The target was the outer-membrane lipoprotein LolB from Azoarcus sp.

Target sequence: CATPTPRAERAVLREVSAQFFLGGRMSASDGNQGASGRIEWQHDTAGDEVTVYSPLGQIAARLISSPTGAELLTSDGQRYQAENAEALMPRVFGFGVPVSRLAHWVQAAPPPGAEVRELDAAGRPALVIDQGWRVDYLEYPDTRARTLPTRVEVSRGDARIRLIIDQWELLQ

Starting minibinder sequence: MESEEEREERIERIKKRADKYLKEKTKPYGGDTISFDNLYRIMKENYGDISLEEFLKIVKEKKKEGGAYFMITEEDMILFYRKYKEVQKEVEEE

Modelled complex:
Amino acid sequence: CATPTPRAERAVLREVSAQFFLGGRMSASDGNQGASGRIEWQHDTAGDEVTVYSPLGQIAARLISSPTGAELLTSDGQRYQAENAEALMPRVFGFGVPVSRLAHWVQAAPPPGAEVRELDAAGRPALVIDQGWRVDYLEYPDTRARTLPTRVEVSRGDARIRLIIDQWELLQ
Amino acid sequence: MESEEEREERIERIKKRADKYLKEKTKPYGGDTISFDNLYRIMKENYGDISLEEFLKIVKEKKKEGGAYFMITEEDMILFYRKYKEVQKEVEEE
Repeated sequence: CATPTPRAERAVLREVSAQFFLGGRMSASDGNQGASGRIEWQHDTAGDEVTVYSPLGQIAARLISSPTGAELLTSDGQRYQAENAEALMPRVFGFGVPVSRLAHWVQAAPPPGAEVRELDAAGRPALVIDQGWRVDYLEYPDTRARTLPTRVEVSRGDARIRLIIDQWELLQ
Repeated sequence: MESEEEREERIERIKKRADKYLKEKTKPYGGDTISFDNLYRIMKENYGDISLEEFLKIVKEKKKEGGAYFMITEEDMILFYRKYKEVQKEVEEE
């Protein structure tokens, strides 16, 4: 059977940034229940800072990680500490998420070992399989080969995270 | 006396009307009401017959478990509950 969508035969080489800021709307579901809100994510070599907002615009939580540990503060005054950000992900999403790989996935710059299963016409990732996770790149802002995605879905089994990204800042 | 089917229809009417308001309230922040579905489930399971105090206790305990209730603040819970009860009264008076 013929495919309905043309695809590039070769991937464009994409650089991964070690530092970025991302703002957008996030939804997450475990197949039974879900939640949504805005996030702001500052990523760099010193660690991660994530602010999560409620559907009515209140700060619901802040996550801060560094080489020495991670902390999650919630709006009800609860404080959760862990060895790293990955250990806090079940609290945030209800399921585990590989945070270091997520930083690559959101940039459409799959890490080593990831399978780029589909490309779009511009040679950009359309579907990536990585460590049992499926990453769908549903929207890029234009046809340039190296632009950053604006709509990404990450899933494994019934677990799903959807990001609609409206703000990207790449830092040096 | 209200049948189970009539009760479920009434509850669905309450949800539909309340959700219209909540969708408008979320528009400045993205317009997504998926997190309120969890709260509607709690109200449905209790037939809307719980107090604010009881409602907050249930949601706060679920929030400690993480996941689906994580993004709901106490302000969200209070606004949701009050609107639900307001609509419930309106529907029951019709």

All structures and binding changes described here were predicted by a computational model, and none was measured.

## Mutant 1

Changing binder Met71 to Phe made the modelled interface deteriorate sharply. In the starting design, this loop methionine lay against target Ala35, Ser36 and Val52. The mutant could not be placed reliably on LolB, so its contacts offered no explanation.

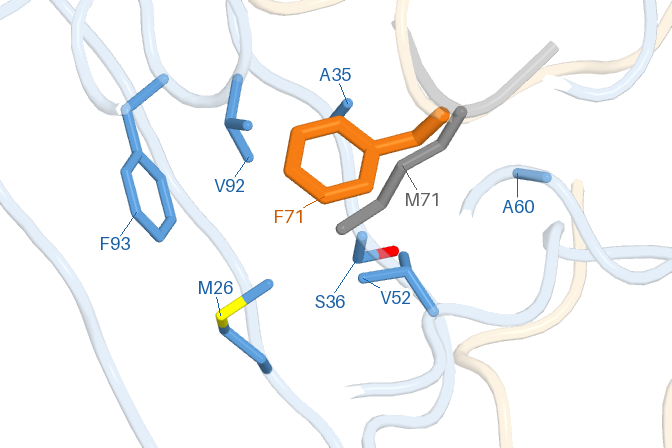
Met71 to Phe near target Ala35, Ser36 and Val52, with the old side chain gray, the new one orange and target residues blue. In every panel, a dashed line is a polar contact in that particular model; only those that persist from model to model count as bonds in the text.

## Mutant 2

Binder Ile72 to Leu scored far below the starting design. The loop isoleucine had rested on target Pro55. Leucine differs only in where it branches, yet no dependable binding geometry emerged, and the cause remained unclear.

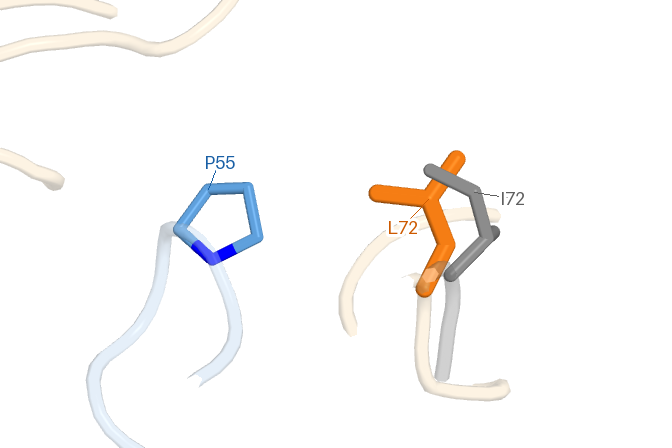
Ile72 to Leu beside target Pro55.

## Mutant 3

With Ile34 to Met, Glu65 to Lys and Met71 to Phe in the binder, computed binding probably went down, and the starting design was retained. Ile34, in helix 2, had covered target Gly34, Ala35 and Ser36, whereas Met34 found no lasting partner. Lys65 lost the glutamate's marginal contact with target Arg91. Phe71 did settle against target Met26, Ala35 and Val52, suggesting that this patch could hold a ring.

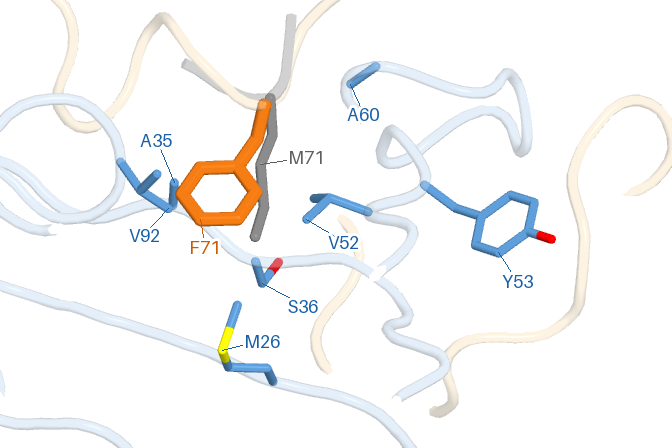
Met71 to Phe among target Met26, Ala35 and Val52.

## Mutant 4

The binder replacements Thr26 to Val, Ala68 to Thr and Thr73 to Tyr were strongly disfavored by the calculation. The original residues had contacted target Pro55, Gln33, and Gln58 and Ala60, respectively. The new placement was too uncertain to show which change mattered.

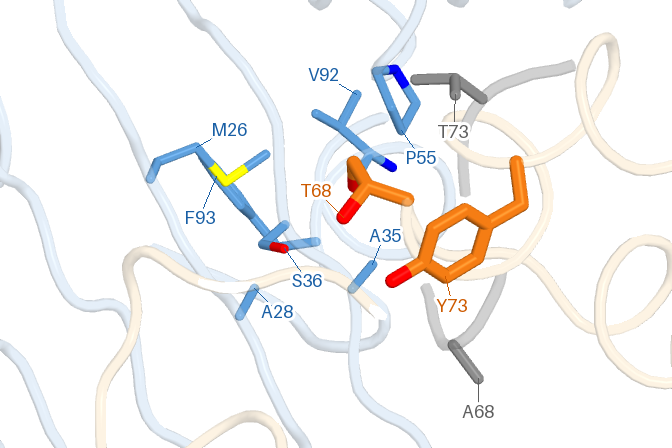
Ala68 to Thr and Thr73 to Tyr with target Met26, Ala35 and Pro55, the old binder overlaid on the new pose.

## Mutant 5

Binder Tyr29 to Asn, Met71 to Pro and Asp76 to Glu together scored below the starting design. The binder shifted to a different pose. Asn29 left target Leu56 and Gly57 to hydrogen-bond with the backbone of Ser75 and Gly77, and Pro71 moved from the target's Val52 patch to Ser75. Glu76 kept neither the aspartate's hydrogen bond to target Ser54 nor its contact with Leu56, so three original anchors were displaced at once.

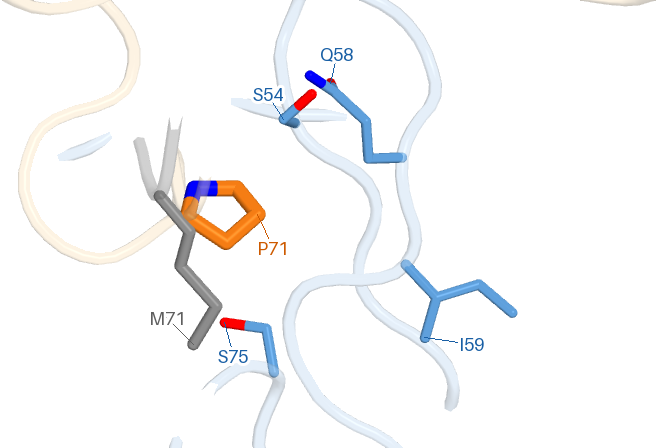
Met71 to Pro with target Gln58, Ile59 and Ser75, the old binder overlaid on the new pose.

## Mutant 6

Computed binding fell steeply with binder Thr26 to Phe, Phe36 to Trp and Asp76 to Ser. All three original residues had engaged the target loop from Ser54 to Leu56. Two larger rings might crowd that loop, and serine might not reach it, but no trustworthy pose was available to check either idea.

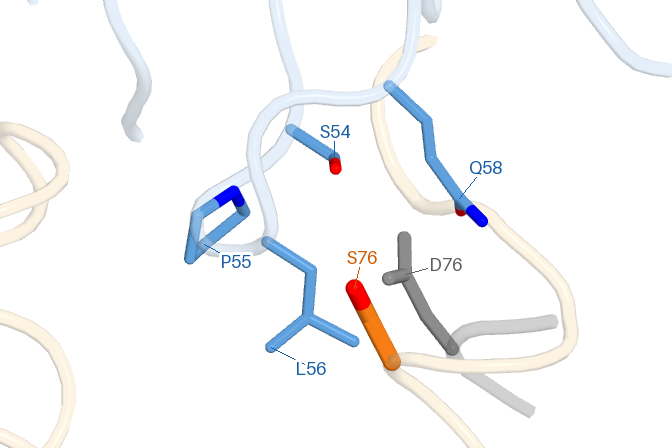
Asp76 to Ser beside target Ser54, Pro55 and Leu56.

## Mutant 7

Binder Lys25 to Trp, Tyr29 to Ser and Thr73 to Tyr scored far below the starting design. Lys25 had grazed target Leu56, Tyr29 had covered Leu56 and Gly57, and Thr73 had met Gln58 and Ala60. The mutant's position was unresolved. Both mutants containing Tyr73 fared badly, although neither isolated it.

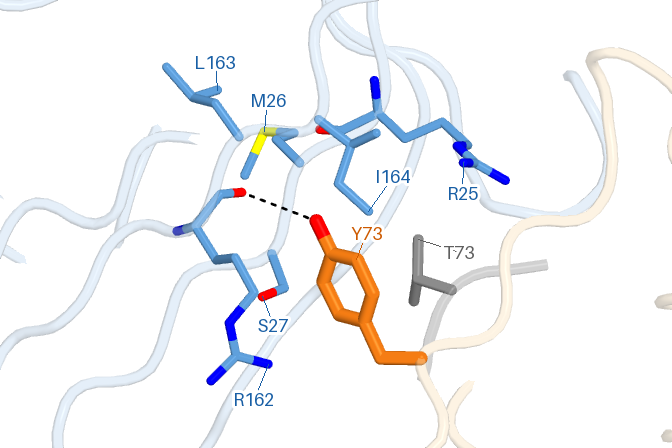
Thr73 to Tyr with target Arg25, Met26 and Arg162, the old binder overlaid on the new pose.

## Mutant 8

Binder Ile34 to Glu improved the modelled interface, and this mutant became the current lead. Glutamate preserved the packing against target Gly34 and Ala35 and formed a hydrogen bond to Ser36, where isoleucine had offered only a nonpolar surface. A longer, unbranched side chain may suit this strand. Elsewhere, binder Arg41 reached target Gln33, and binder Gly67 moved its backbone hydrogen bond from target Arg91 to Val92.

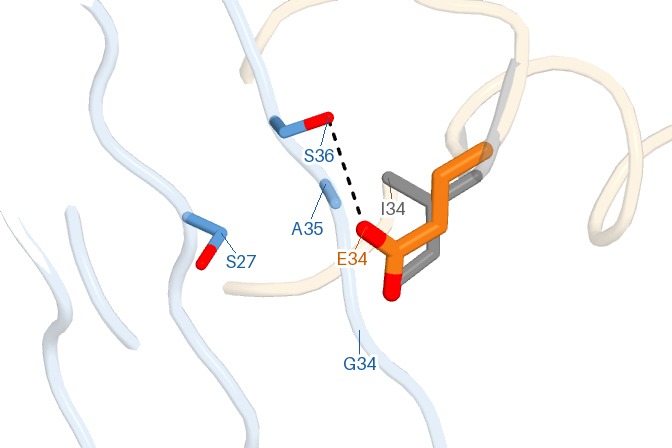
Ile34 to Glu against target Gly34, Ala35 and Ser36.

## Mutant 9

With binder Phe70 to Leu, Ile72 to Leu and Val87 to Ala, computed binding went up slightly, and all three were carried forward. Phe70 had reached target Val52, Ala61, Leu72 and Val92, while the smaller leucine lay against Thr74 and Arg91. Binder Leu72 stayed on target Pro55, tolerated here despite its result in mutant 2. Position 87 remained outside the interface, and binder Lys63 gained a hydrogen bond to target Ser75. The small benefit could not be assigned to one replacement.

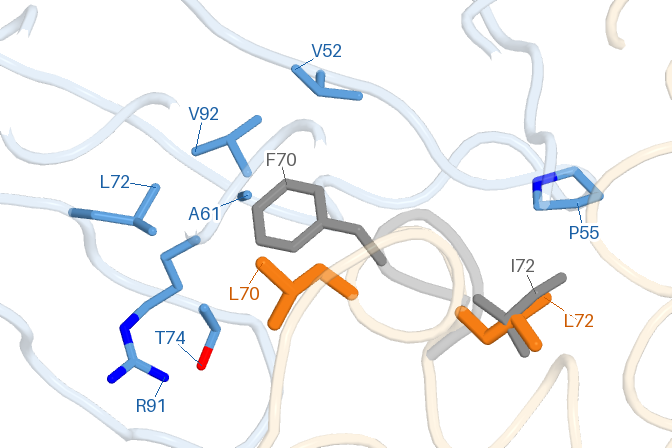
Phe70 to Leu and Ile72 to Leu near target Val52, Pro55, Thr74 and Arg91.

## Mutant 10

Binder Pro28 to Glu, Tyr29 to Asn and Leu79 to Phe were disfavored relative to the current lead. Position 28 had no persistent contact in either form, and Phe79 still touched target Leu56. Asn29 exchanged packing on target Leu56 and Gly57 for a hydrogen bond to the Ser54 backbone, possibly a poor substitute for the ring's broad surface.

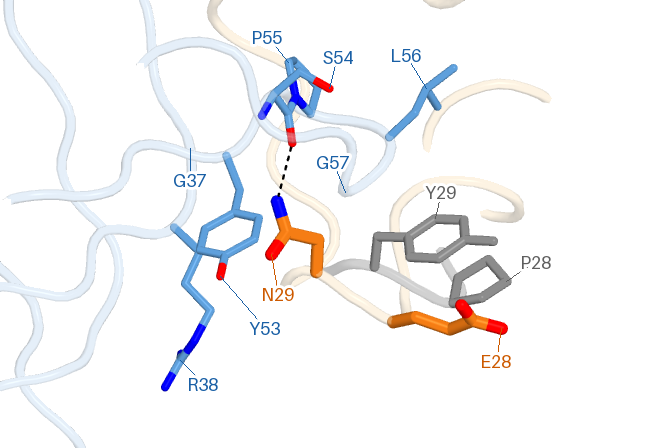
Tyr29 to Asn and Pro28 to Glu near target Ser54, Leu56 and Gly57.

## Mutant 11

Binder Glu34 to Met left computed binding essentially unchanged and was not adopted. Glutamate had lain along target Gly34 and Ala35, and methionine covered both as well as Ser36. The tie suggested that a long, flexible side chain mattered more here than a negative charge.

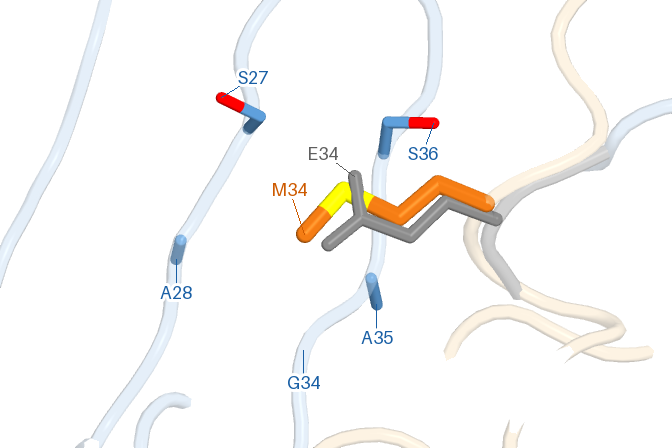
Glu34 to Met along target Gly34, Ala35 and Ser36.

## Mutant 12

After binder Arg41 to Gln, Glu75 to Thr and Asp76 to Thr, the modelled interface deteriorated. Gln41 lost a faint contact with target Asn32. In helix 4, Thr75 and Thr76 kept the hydrogen bonds to target Gln58 and Ser54, respectively. However, neither packed against target Leu56, and the aspartate's bond to that residue's backbone disappeared, which may have loosened the hold on the loop.

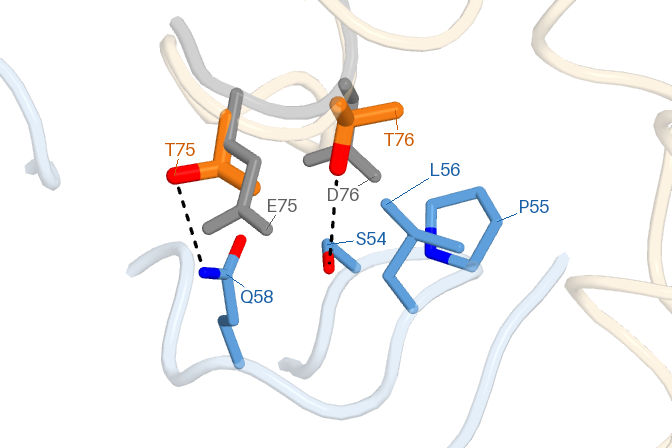
Asp76 to Thr and Glu75 to Thr beside target Ser54, Leu56 and Gln58.

## Mutant 13

Binder Asp32 to Asn, Ser35 to Leu and Met71 to Gln scored far below the current lead. Neutral Asn32 gave up the salt bridge with target Arg25, though it hydrogen-bonded to Ser36. Leu35, lacking a hydroxyl, lost the bond to the target's Ser36 backbone and touched Pro55 instead. Gln71 bonded to that backbone, but left target Ala35 and put a polar side chain against Val52. Any of these changes could have contributed.

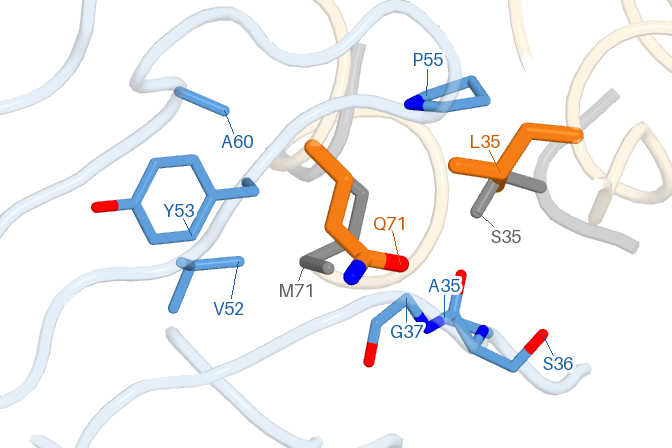
Met71 to Gln and Ser35 to Leu among target Ala35, Ser36, Val52 and Pro55.

## Mutant 14

Binder Ile11 to Phe, Ala68 to Tyr and Tyr69 to Leu were favored by the calculation and entered the current lead. Ala68 had only skimmed target Gln33, Gly34 and Ala35. Tyrosine packed against these and against target Ala28, Ser29, Asp30 and Phe93, and it hydrogen-bonded to the backbones of Asp30 and Phe93. Position 11 stayed clear of LolB, and Leu69 shed a slight contact with target Gln33. Tyr68, combining a broad ring with a polar tip, was the likeliest contributor, although it was not tested alone.

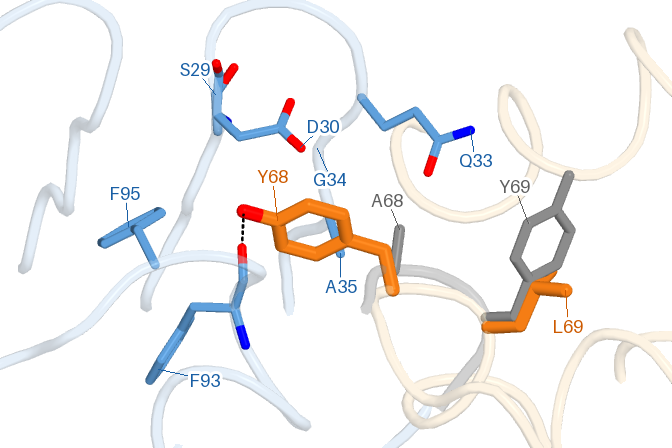
Ala68 to Tyr and Tyr69 to Leu near target Asp30, Gln33 and Phe93.

## Mutant 15

Binder Lys25 to Ala, Glu34 to Met and Met71 to Phe raised computed binding, and all three were kept. Position 25 still only brushed target Leu56, while Met34 added target Ser36 to its packing. Phe71 retained target Ala35 and Val52 and extended to Met26 and Val92, plausibly filling this hydrophobic patch more completely. No replacement could be credited alone. Met34 and Phe71 had both appeared in mutant 3 without benefit, so their value seemed to depend on the surrounding sequence.

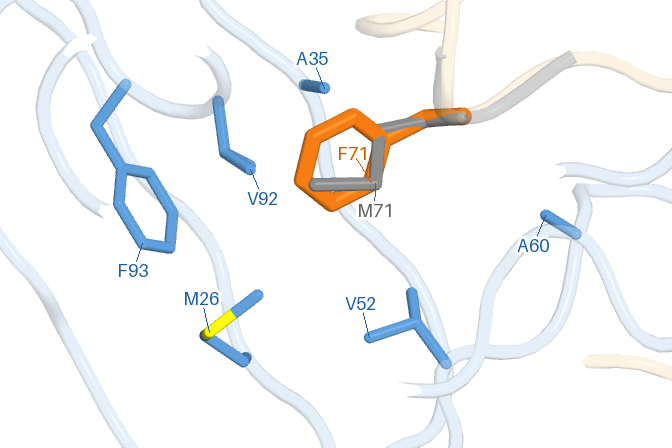
Met71 to Phe among target Met26, Ala35, Val52 and Val92.

## Mutant 16

With binder Met34 to Phe, Tyr68 to Ala and Phe71 to Met, the modelled interface deteriorated greatly. Phe34 left target Gly34 and Ala35, touching Ser36 and Pro55. Ala68 lost both of the tyrosine's hydrogen bonds and contacted only target Ala35, while Met71 held only Val52. Removing both rings from the binder loop stripped away much of its packing, a plausible source of the decline.

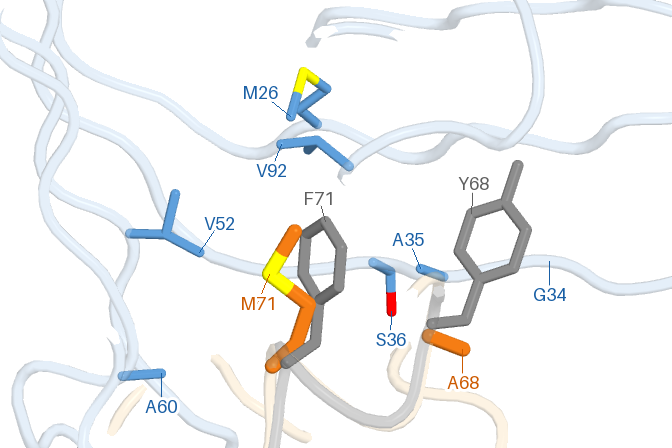
Tyr68 to Ala and Phe71 to Met near target Met26, Ala35 and Val52.

## Mutant 17

Binder Lys64 to Trp, on its own, scored far below the current lead. The backbone of this helix 3 residue had hydrogen-bonded to target Tyr80, whereas tryptophan lay against Gln33. Neighboring binder Lys63 also lost target Ser75 and Asp76. The bulky ring appeared to reposition this segment, and new backbone bonds from binder Gly66 to target Pro90 and Phe93 evidently did not compensate.

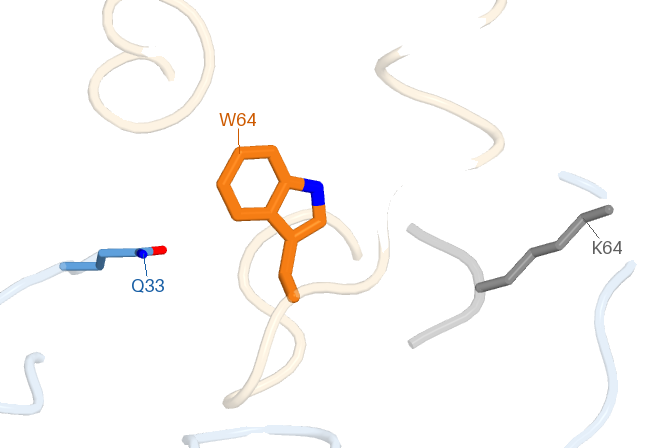
Lys64 to Trp with target Gln33, the old binder overlaid on the new pose.

## Mutant 18

Binder Leu70 to Asp scored about level with the current lead and was not carried forward. Aspartate kept the contact with target Thr74 and traded packing on Val92 for a salt bridge with Arg91. Binder hydrogen bonds to target Ser75 and Tyr80 were lost nearby, so gains and losses may have cancelled.

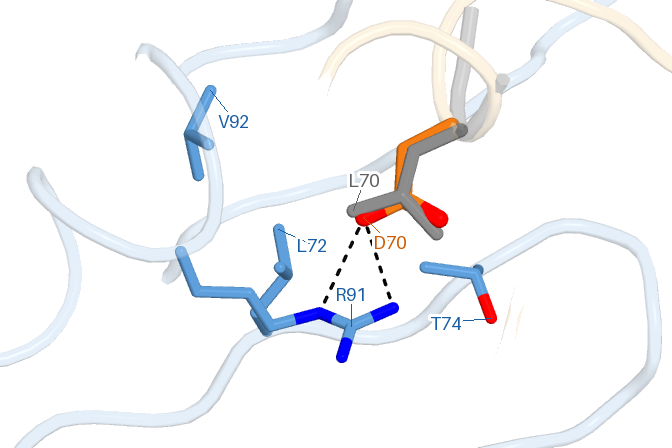
Leu70 to Asp beside target Thr74, Arg91 and Val92.

## Mutant 19

Binder Met34 to Phe, Lys63 to Asn and Gly66 to Tyr sent computed binding sharply down. Phe34 touched the same three target residues as methionine, but Asn63 no longer reached target Ser75 or Asp76. Position 66 shifted its glancing contact from target Arg91 to Gln33. Binder Lys64 and Gly67 also lost their backbone bonds to target Tyr80 and Arg91, perhaps because the loop needed glycine's flexibility.

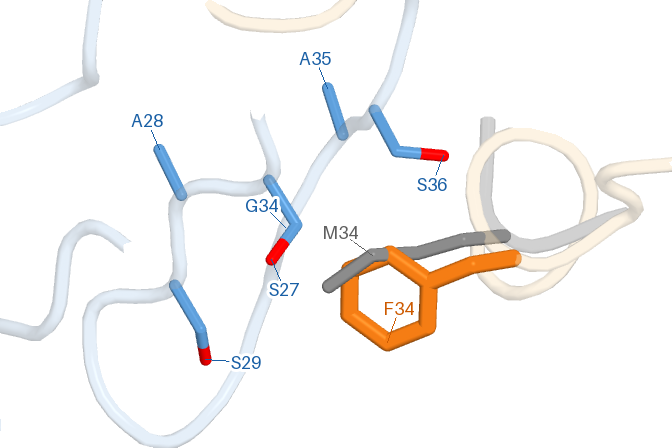
Met34 to Phe against target Gly34, Ala35 and Ser36.

## Final design

Mutant 15 was the best overall, scoring far above the starting design with a confidently predicted interface. It carried Ile11 to Phe, Lys25 to Ala, Ile34 to Met, Ala68 to Tyr, Tyr69 to Leu, Phe70 to Leu, Met71 to Phe, Ile72 to Leu and Val87 to Ala.

Final sequence: MESEEEREERFERIKKRADKYLKEATKPYGGDTMSFDNLYRIMKENYGDISLEEFLKIVKEKKKEGGYLLFLTEEDMILFYRKYKEAQKEVEEE

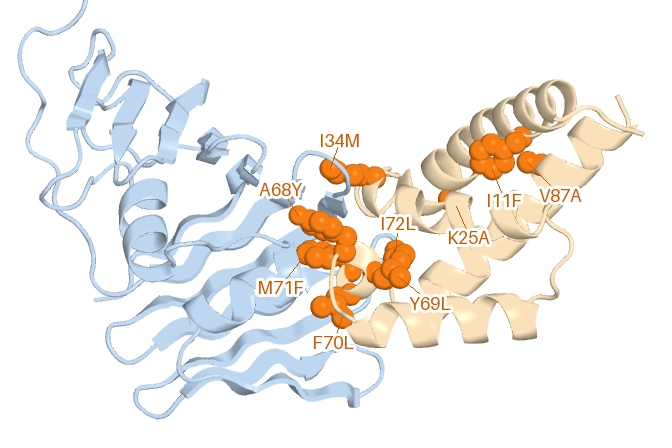
The final complex, with LolB pale blue, the binder pale orange and side chains that differ from the start as orange spheres.

The predictions favored a binder loop with two aromatic anchors: Tyr68 between target Asp30 and Phe93, and Phe71 on target Met26, Ala35, Val52 and Val92. Phe71 appeared in a favored design only after the loop had acquired Tyr68 and other replacements. Binder position 34 suited a flexible Met or Glu along target Gly34 to Ser36, and position 70 accepted either Leu or Asp.

Around the target loop from Ser54 to Gln58, the favored designs kept nonpolar packing from binder Tyr29, Phe36, Leu72 and Leu79, with hydrogen bonds from Glu75 and Asp76. Further polar links joined binder Asp32 to target Arg25, binder Ser35 to the target's Ser36 backbone, and binder Lys63 to target Ser75.

The calculation argued directly against Trp at binder position 64. With less certainty, because the replacements came in groups, it disfavored aromatic rings at binder positions 34, 66 and 73, small residues at 29 and 68, Gln or Pro at 71, and loss of the aspartates at 32 and 76.